# Side-chain swaps in an antibody against steroid Delta-isomerase

How can an antibody cover a surface where oily and charged groups lie side by side? This site on bacterial steroid Delta-isomerase mixes prolines, aromatic rings and a methionine with glutamates and a lysine. Shielding nonpolar groups from water is generally favourable, whereas burying a charge without a partner is costly.

Target sequence: MPDPVRMEAAVHEYVAAFADGSPERVAALFAEDATVEDPVGTPPHVGREAILVFYAESMKTGAKLTLEGPVRLTADHAVFPFSVHLHWEGSDKRVDVIDTFRFNENNQIIEMRAYFGPLNMHGFA

Starting antibody Fv: VH: QVQLVQSGAEVKKPGASVKVSCKAFGYTFIFSNIHWVRQAPGQGLEWVGWINPVFGKTRYAQKFQGRVTMTRDTSISTAYMELSRLRSDDTAVYYCARSPFFPFRIFPSWGQGTMVTVSS VL: DIQMTQSPSSVSASVGDRVTIACQASQYIDDDLNWYQQRPGKAPQLLIYKASYLQSGVPSRFSGSGSGTDFTLTINSLQPEDFATYYCQQYYDKTLTFGGGTKLEIK

Co-folded model of the target and the binder:
């Protein structure tokens, strides 16, 4: 079973990696064969290399994350509410998101899912 | 599995309009952009424009400004491209392609193409 | 618009050969470049994105390199299914553009 202290720490490291603009720090949280579905309902990014490229491109927007509440923990999931602040196509945007991380026995993320829809996207109209 | 299914071939006279449809399967339609790319017989690929299905925002290549209109119907997961005042050099296969909102503009999924023939 | 120039426009090669295709942008595009393969009568398929990353399911004999204005696609040990037309595409600008294509033919 993954360690709940390490699972919560992974969420804070994820947020800190965006603050630092370091996609390598984000990718390091994932298992080699992990998936990122962002948002849920779109084809996932599969494998650590694809995940690194996704976060590197995302960080070109200047994206920064703000936790909006406590991290929820299960035996193998961390679930957390946050907002993304980014600059895209000439103006500032905000997206309100809930992520889920599922962890393996080595405390690595094997599945990330980002939950948001159109009513959570601000400044895109 | 993502699939984009386009409407059938069209034959039009110069001066007419054509409206091509692109129905999306296997993903949440409003979370990706739909691009349109055309290819004249024996020629290369030419980007026409895109639509963001969430808010209906569009961007068109300058060549097509004033002649192309892209729309969507989110209730049936379908995007449309209408090209007006057709001329013979608009004869091409018209593809729709899915692209993520950001951070890339890549086309990992393509429709099968719709042949539009403009002849007198 | 950013013009993308591919060379050569066509190349003849044999199964087992190594082929290199060049793509040049009219201005700096970082590594915001993709490669597509199109077989006759088919839609294009994504091969490589962000200059050098293989799309899922693409054989490792394909590789891409370059940044700035000069990019290459390399196919090692050509297979019969690799005879197709190849296109580069930039996404640095809001107006997307493709190269003119390189047709790879069996010798």
């Amino acid at each position: 079973m993954p360690d709940p202290v390490r699972m919560e720490a992974a969420v804070h490291e994820y947020v800190a990696a965006f603050a630092d603009g370091s996609p390598e720090r984000v990718a390091a949280l994932f298992a080699e064969d992990a998936t990122v579905e962002d948002p849920v309902g779109t084809p996932p990014h599969v494998g650590r290399e694809a995940i690194l490229v996704f976060y590197a491109e995302s960080m070109k927007t200047g994206a920064k994350l703000t936790l909006e509440g406590p991290v929820r923990l299960t035996a193998d999931h961390a679930v957390f509410p946050f907002s993304v602040h980014l600059h895209w196509e000439g103006s500032d945007k905000r997206v309100d998101v809930i992520d889920t991380f599922r962890f393996n026995e080595n405390n690595q993320i094997i599945e990330m899912r980002a939950y948001f829809g159109p009513l959570n996207m601000h400044g895109f109209a | 599995q993502v699939q984009l299914v386009q409407s059938g071939a069209e034959v039009k006279k110069p001066g007419a309009s054509v409206k091509v449809s692109c129905k999306a399967f296997g993903y949440t339609f409003i979370f990706s952009n739909i691009h349109w790319v055309r290819q004249a017989p024996g020629q290369g690929l030419e980007w026409v424009g895109w639509i963001n299905p969430v808010f209906g925002k569009t961007r068109y290549a300058q060549k097509f400004q004033g002649r192309v209109t892209m729309t969507r119907d989110t209730s049936i997961s379908t995007a449309y491209m209408e090209l007006s005042r057709l001329r013979s050099d608009d004869t091409a296969v018209y593809y729709c392609a899915r692209s993520p909102f950001f951070p890339f503009r890549i086309f990992p999924s393509w429709g099968q193409g719709t042949m539009v023939t403009v002849s007198s | 618009d950013i013009q993308m120039t591919q060379s050569p426009s066509s190349v003849s090669a044999s199964v087992g050969d190594r082929v290199t295709i060049a793509c040049q942008a009219s201005q700096y595009i970082d590594d915001d470049l993709n490669w597509y393969q199109q077989r006759p009568g088919k839609a294009p398929q994504l091969l490589i994105y962000k200059a050098s990353y293989l799309q899922s399911g693409v054989p490792s004999r394909f590789s891409g390199s370059g940044s700035g204005t000069d990019f290459t696609l390399t196919i090692n040990s050509l297979q019969p299914e690799d005879f197709a037309t190849y296109y580069c595409q930039q996404y640095y600008d809001k107006t997307l553009t493709f190269g003119g294509g390189t047709k790879l033919e069996i010798k």

HC and LC mark the binder's heavy and light chains, each numbered sequentially. Nothing here is measured: all structures and binding effects are computed predictions. Each step alters the running best, initially the starting antibody, and is compared with it.

## Step 1: HC p.Phe101Gly

Problem: Predict the effect of HC p.Phe101Gly on complex formation.

Solution: Complex formation is predicted to be disfavoured. HC Phe101, in CDR-H3, rests against target Met121, and the glycine variant cannot be placed reliably. Glycine removes the ring and loosens the backbone, either of which could explain the loss. The swap is dropped.

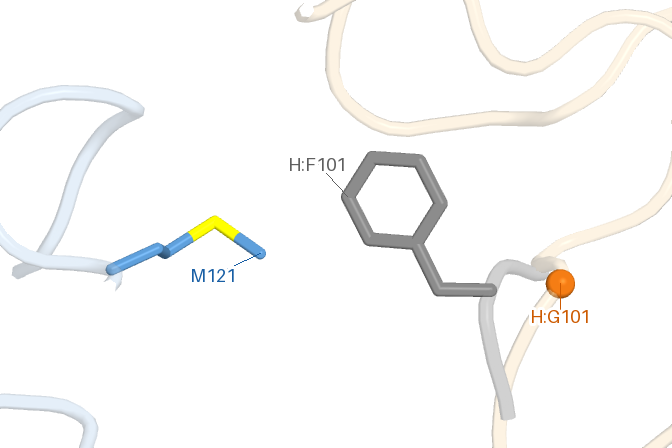
HC p.Phe101Gly beside target Met121, with the old side chain gray, the new residue orange and the target blue. The close-ups each come from a single predicted structure, whose polar contacts are dashed; the text follows the consensus of the predictions, so the two can differ.

## Step 2: LC p.Tyr91Val

Problem: After LC p.Tyr91Val, does the antibody bind more or less avidly?

Solution: Apparently neither; predicted binding looks unchanged. LC Tyr91, in CDR-L3, only grazes target Glu57, and valine makes no lasting contact. Elsewhere, HC Phe55 loses target Phe124, and LC Asp30 and Asp32 lose their salt bridges to target Lys60. The contacts do not explain why this costs so little. Tyrosine stays.

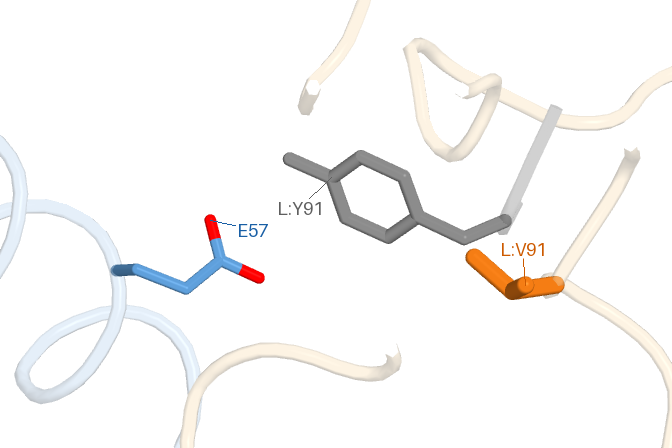
LC p.Tyr91Val beside target Glu57.

## Step 3: HC p.Phe55His

Problem: Does HC p.Phe55His tend to improve or spoil binding?

Solution: It is predicted to spoil it. HC Phe55, in CDR-H2, lies against target Phe124 and Ala125; with histidine, the binding geometry is uncertain. A smaller, more polar ring probably suits this nonpolar patch less well. Phenylalanine is retained.

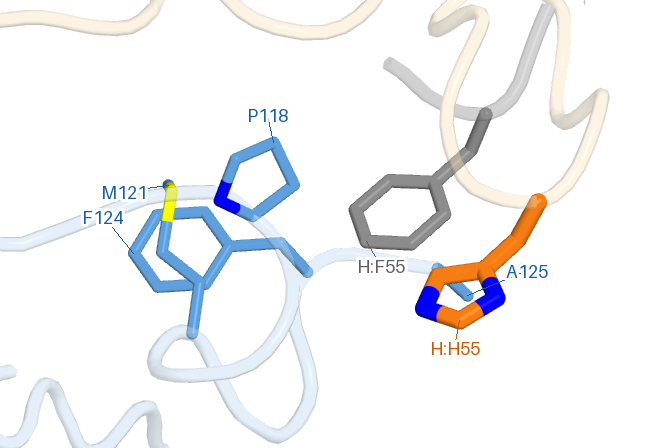
HC p.Phe55His with target Pro118, Met121, Phe124 and Ala125.

## Step 4: HC p.Phe31Arg

Problem: Is HC p.Phe31Arg harmful or helpful?

Solution: Very harmful, according to the prediction. HC Phe31, in CDR-H1, nestles among target loop residues Pro39, Thr42, Gly117 and Pro118. The arginine variant yields no trustworthy arrangement, plausibly because these residues offer no opposite charge to offset its burial. The swap is rejected.

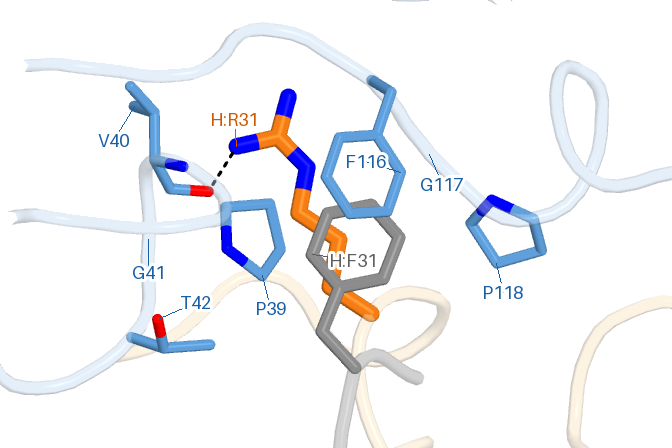
HC p.Phe31Arg among target Pro39, Thr42, Gly117 and Pro118.

## Step 5: HC p.Phe55Pro and HC p.Phe101Gly

Problem: Does the variant with HC p.Phe55Pro and HC p.Phe101Gly bind more tightly than the running best?

Solution: No; predicted binding is weaker. The original rings cover target Met121, Phe124 and Ala125, and their replacements cannot be positioned with confidence. Lost nonpolar packing is a likely cause, but the glycine swap is already unfavourable alone, so proline's share is unclear. Neither is kept.

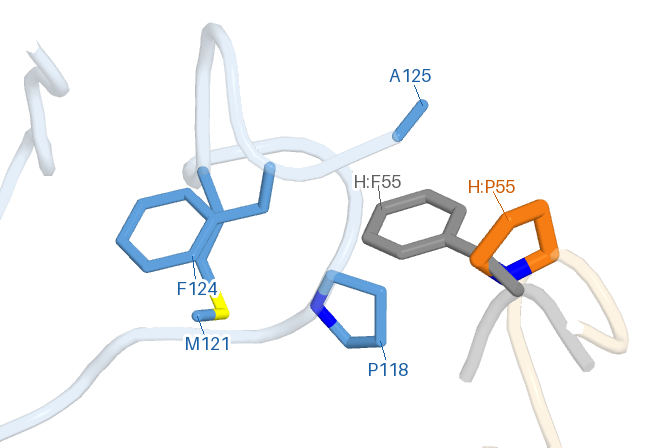
HC p.Phe55Pro with target Pro118, Met121, Phe124 and Ala125.

## Step 6: HC p.Ile30Leu

Problem: How does HC p.Ile30Leu alter recognition of the target?

Solution: Predicted recognition is essentially unchanged. Both isomers touch target Pro118 from CDR-H1, suggesting that this nonpolar contact tolerates a shift in branching. The running best keeps isoleucine.

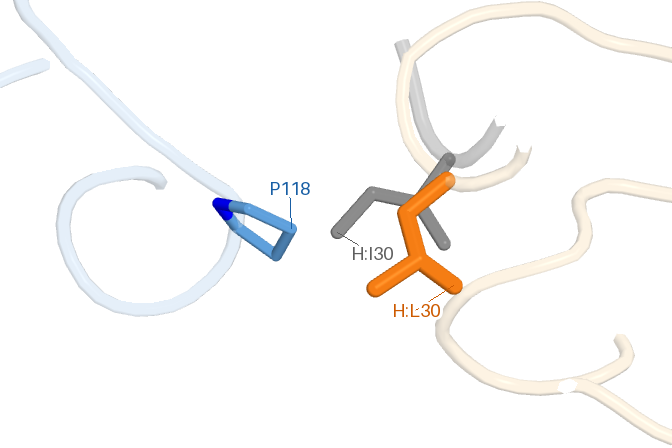
HC p.Ile30Leu beside target Pro118.

## Step 7: LC p.Asp30Leu and LC p.Asp31His

Problem: Predict the effect of LC p.Asp30Leu with LC p.Asp31His on complex formation.

Solution: Complex formation is predicted to be strongly disfavoured. Both CDR-L1 aspartates form salt bridges with target Lys60, although LC Asp31 also sits near the like charge of target Glu57. No dependable complex emerges for the variant. Losing negative charge around the lysine may outweigh any relief from repulsion, but neither swap is tested alone. Both are discarded.

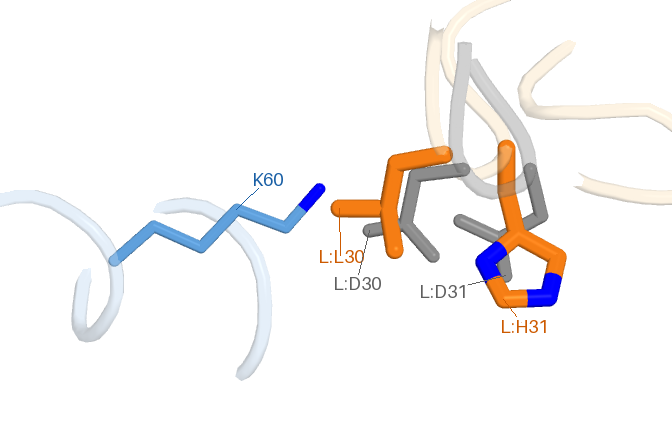
LC p.Asp30Leu and LC p.Asp31His beside target Lys60.

## Step 8: HC p.Thr28Phe and HC p.Phe55Ile

Problem: After HC p.Thr28Phe and HC p.Phe55Ile, does the antibody bind more or less avidly?

Solution: Less avidly, the prediction suggests. HC Thr28, in CDR-H1, hydrogen-bonds to the backbone of target Gly41, while HC Phe55 meets target Phe124 and Ala125. The variant's contacts are unresolved, and the missing hydroxyl, the missing CDR-H2 ring or both could be responsible. The running best stands.

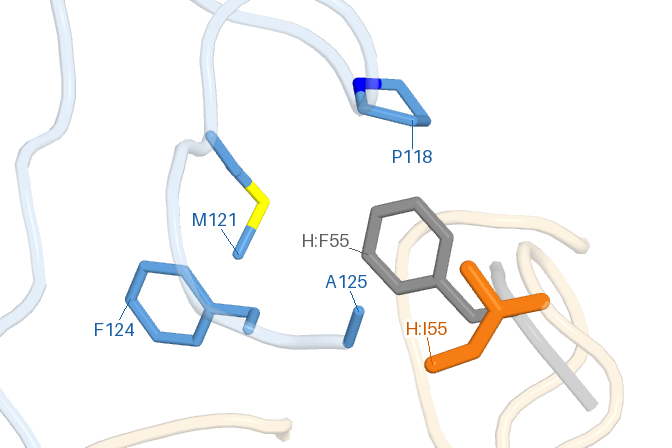
HC p.Phe55Ile with target Pro118, Met121, Phe124 and Ala125.

## Step 9: HC p.Arg105Met

Problem: Would you expect HC p.Arg105Met to improve or spoil binding?

Solution: It is predicted to do neither. HC Arg105, in CDR-H3, forms a salt bridge with target Glu89, which methionine merely brushes. The ion pair may gain little over leaving both charges in water. Arginine remains.

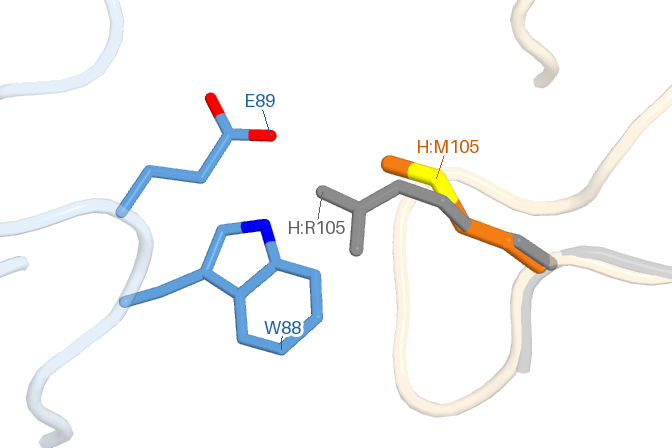
HC p.Arg105Met beside target Trp88 and Glu89.

## Step 10: HC p.Phe31Glu and LC p.Tyr53Phe

Problem: Is HC p.Phe31Glu together with LC p.Tyr53Phe harmful or helpful?

Solution: The pair is predicted to be very harmful. It puts a charge where HC Phe31 meets target Pro39 and Pro118, and removes the hydroxyl from LC Tyr53, which touches target Glu49 and Val53 from CDR-L2. The variant has no reliable placement. The earlier arginine result casts suspicion on glutamate, though the swaps cannot be separated here. Both are dropped.

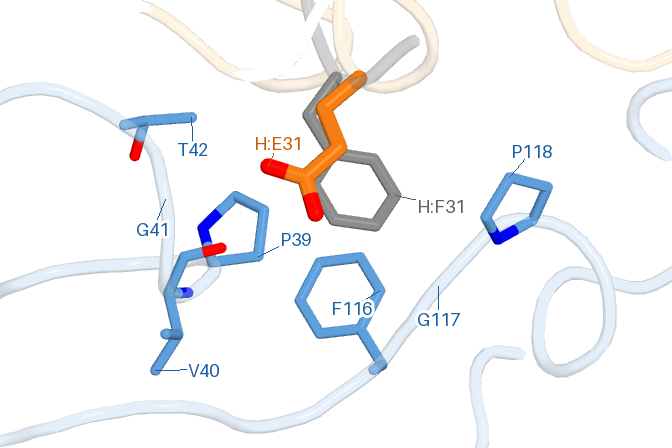
HC p.Phe31Glu among target Pro39, Thr42, Gly117 and Pro118.

## Step 11: HC p.Phe104Trp

Problem: Does the HC p.Phe104Trp variant bind more tightly than the running best?

Solution: Yes, it is predicted to bind much more tightly. HC Phe104, in CDR-H3, lies on target helix residues Val53, Phe54 and Glu57. Tryptophan keeps only Glu57 among these but reaches target Trp88.

Elsewhere, HC Tyr27 gains contact with target Pro43, HC Phe31 with target Phe116, and HC Phe102 with target Thr61. Salt bridges disappear between HC Arg105 and target Glu89, and from LC Asp30 and Asp31 to target Lys60. The new packing seems to outweigh those losses. This variant becomes the running best.

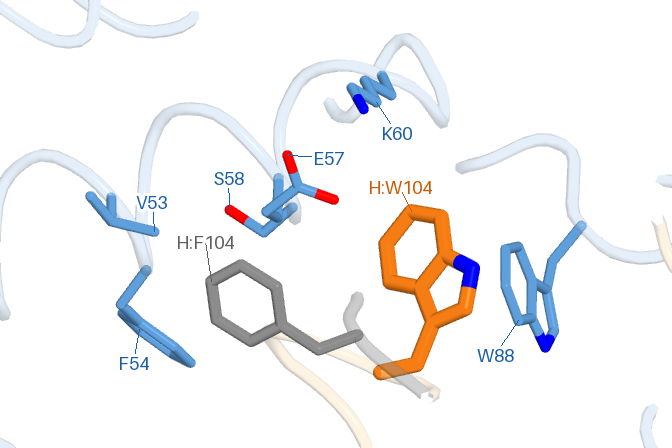
HC p.Phe104Trp with target Val53, Phe54, Glu57 and Trp88.

## Step 12: HC p.Trp104Thr

Problem: How does HC p.Trp104Thr alter recognition of the target?

Solution: Predicted recognition worsens sharply. HC Trp104 spans target Glu57 and Trp88, whereas the threonine variant finds no convincing fit. Threonine is probably too short and polar to fill this space. Tryptophan carries forward.

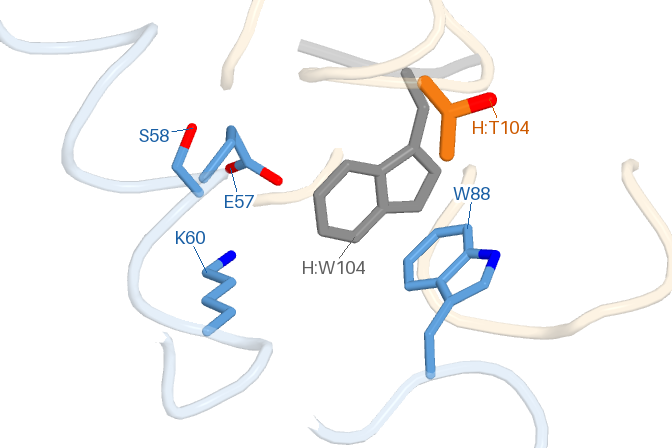
HC p.Trp104Thr with target Glu57, Ser58, Lys60 and Trp88.

## Step 13: HC p.Thr28His

Problem: Predict the effect of HC p.Thr28His on complex formation.

Solution: Complex formation is predicted to be strongly disfavoured. Histidine preserves both the packing against target Gly41 and the backbone-to-backbone hydrogen bond. What disappears is the bond from threonine's side chain to that glycine's backbone, suggesting that a small, well-placed hydroxyl matters here. Threonine stays.

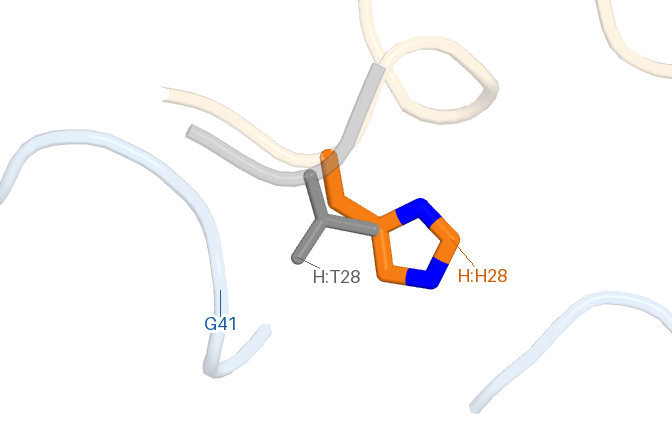
HC p.Thr28His beside target Gly41.

## Step 14: HC p.Val54Ile and HC p.Trp104Met

Problem: After HC p.Val54Ile and HC p.Trp104Met, does the antibody bind more or less avidly?

Solution: More avidly, the prediction suggests. In CDR-H2, HC Ile54 keeps valine's contact with target Pro118 and extends to Met121. HC Met104 keeps target Glu57 and exchanges Trp88 for Val53.

Salt bridges return between HC Arg105 and target Glu89, and between LC Asp30 and target Lys60. However, LC Asp32 loses its bridge to that lysine, LC Asp31 approaches the like-charged target Glu57, and HC Tyr27 leaves target Pro43. Isoleucine's extra carbon and methionine's flexibility could each improve the fit, but neither can be credited alone. Both enter the running best.

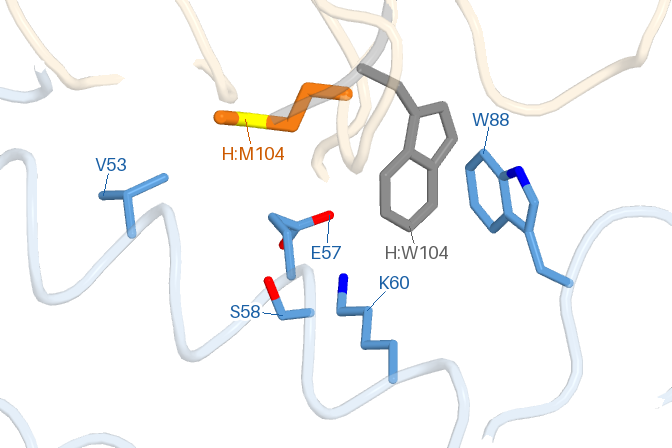
HC p.Trp104Met with target Val53, Glu57 and Trp88.

## Step 15: HC p.Met104Phe

Problem: Does HC p.Met104Phe tend to improve or spoil binding?

Solution: It is predicted to spoil it. Phenylalanine retains methionine's contacts with target Val53 and Glu57 and adds Phe54, while LC Asp32 regains its salt bridge to target Lys60. These gains do not explain the decline; perhaps this ring's shape suits the space less well. Methionine is kept.

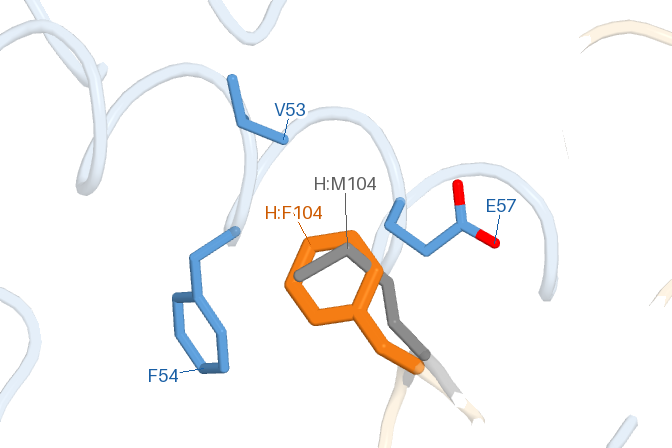
HC p.Met104Phe with target Val53, Phe54 and Glu57.

## Step 16: HC p.Phe31Trp

Problem: Is HC p.Phe31Trp harmful or helpful?

Solution: Harmful, by the prediction. Tryptophan keeps phenylalanine's contacts with target Pro39, Thr42, Phe116 and Gly117, adding Pro118 and Met121. Salt bridges also form from HC Lys57 to target Glu89 and from LC Asp32 to target Lys60. The contacts leave the loss unexplained, although the larger ring may crowd the target loops. Phenylalanine remains.

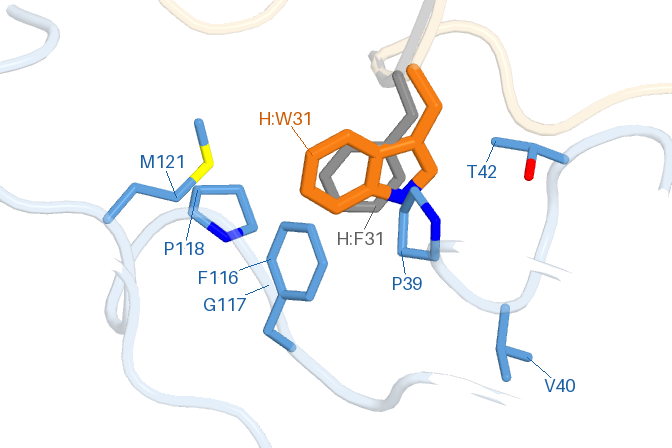
HC p.Phe31Trp among target Pro39, Thr42, Phe116, Gly117, Pro118 and Met121.

## The overall best: HC p.Val54Ile and HC p.Phe104Met

The variant from step 14 ranks highest. Its interface is modelled with confidence, and it is predicted to bind far better than the starting antibody.

Final sequence: VH: QVQLVQSGAEVKKPGASVKVSCKAFGYTFIFSNIHWVRQAPGQGLEWVGWINPIFGKTRYAQKFQGRVTMTRDTSISTAYMELSRLRSDDTAVYYCARSPFFPMRIFPSWGQGTMVTVSS VL: DIQMTQSPSSVSASVGDRVTIACQASQYIDDDLNWYQQRPGKAPQLLIYKASYLQSGVPSRFSGSGSGTDFTLTINSLQPEDFATYYCQQYYDKTLTFGGGTKLEIK

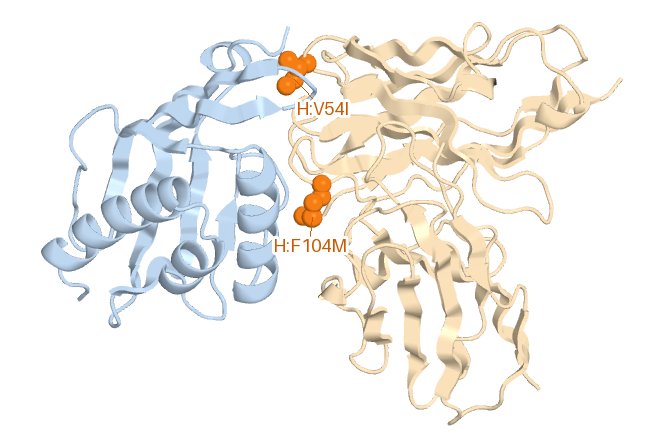
The whole complex, with the target pale blue, the binder pale orange, and HC Ile54 and Met104 as orange spheres.

## What this target wants from a binder

The predictions favour nonpolar heavy-chain residues over the target's loops: HC Phe31 against target Pro39 and Phe116, HC Phe55 against target Phe124 and Ala125, and HC Phe101 against target Met121. Beside them, HC Thr28 supplies a hydroxyl to the backbone of target Gly41.

At the target helix, they favour a long, largely nonpolar side chain at HC position 104. Tryptophan outranks phenylalanine alongside HC Val54, and methionine outranks it alongside HC Ile54. HC Phe102 and Pro103 also cover this helix, though neither is varied. Acidic CDR-L1 residues near target Lys60 appear worth keeping, even though individual salt bridges come and go. There is some freedom at HC positions 30 and 105 and LC position 91.

The predictions argue against charge or extra bulk at HC position 31, histidine at HC positions 28 and 55, glycine at HC position 101 and threonine at HC position 104. Additional contacts alone do not ensure better predicted binding, so each side chain's shape and polarity need to suit the patch it covers.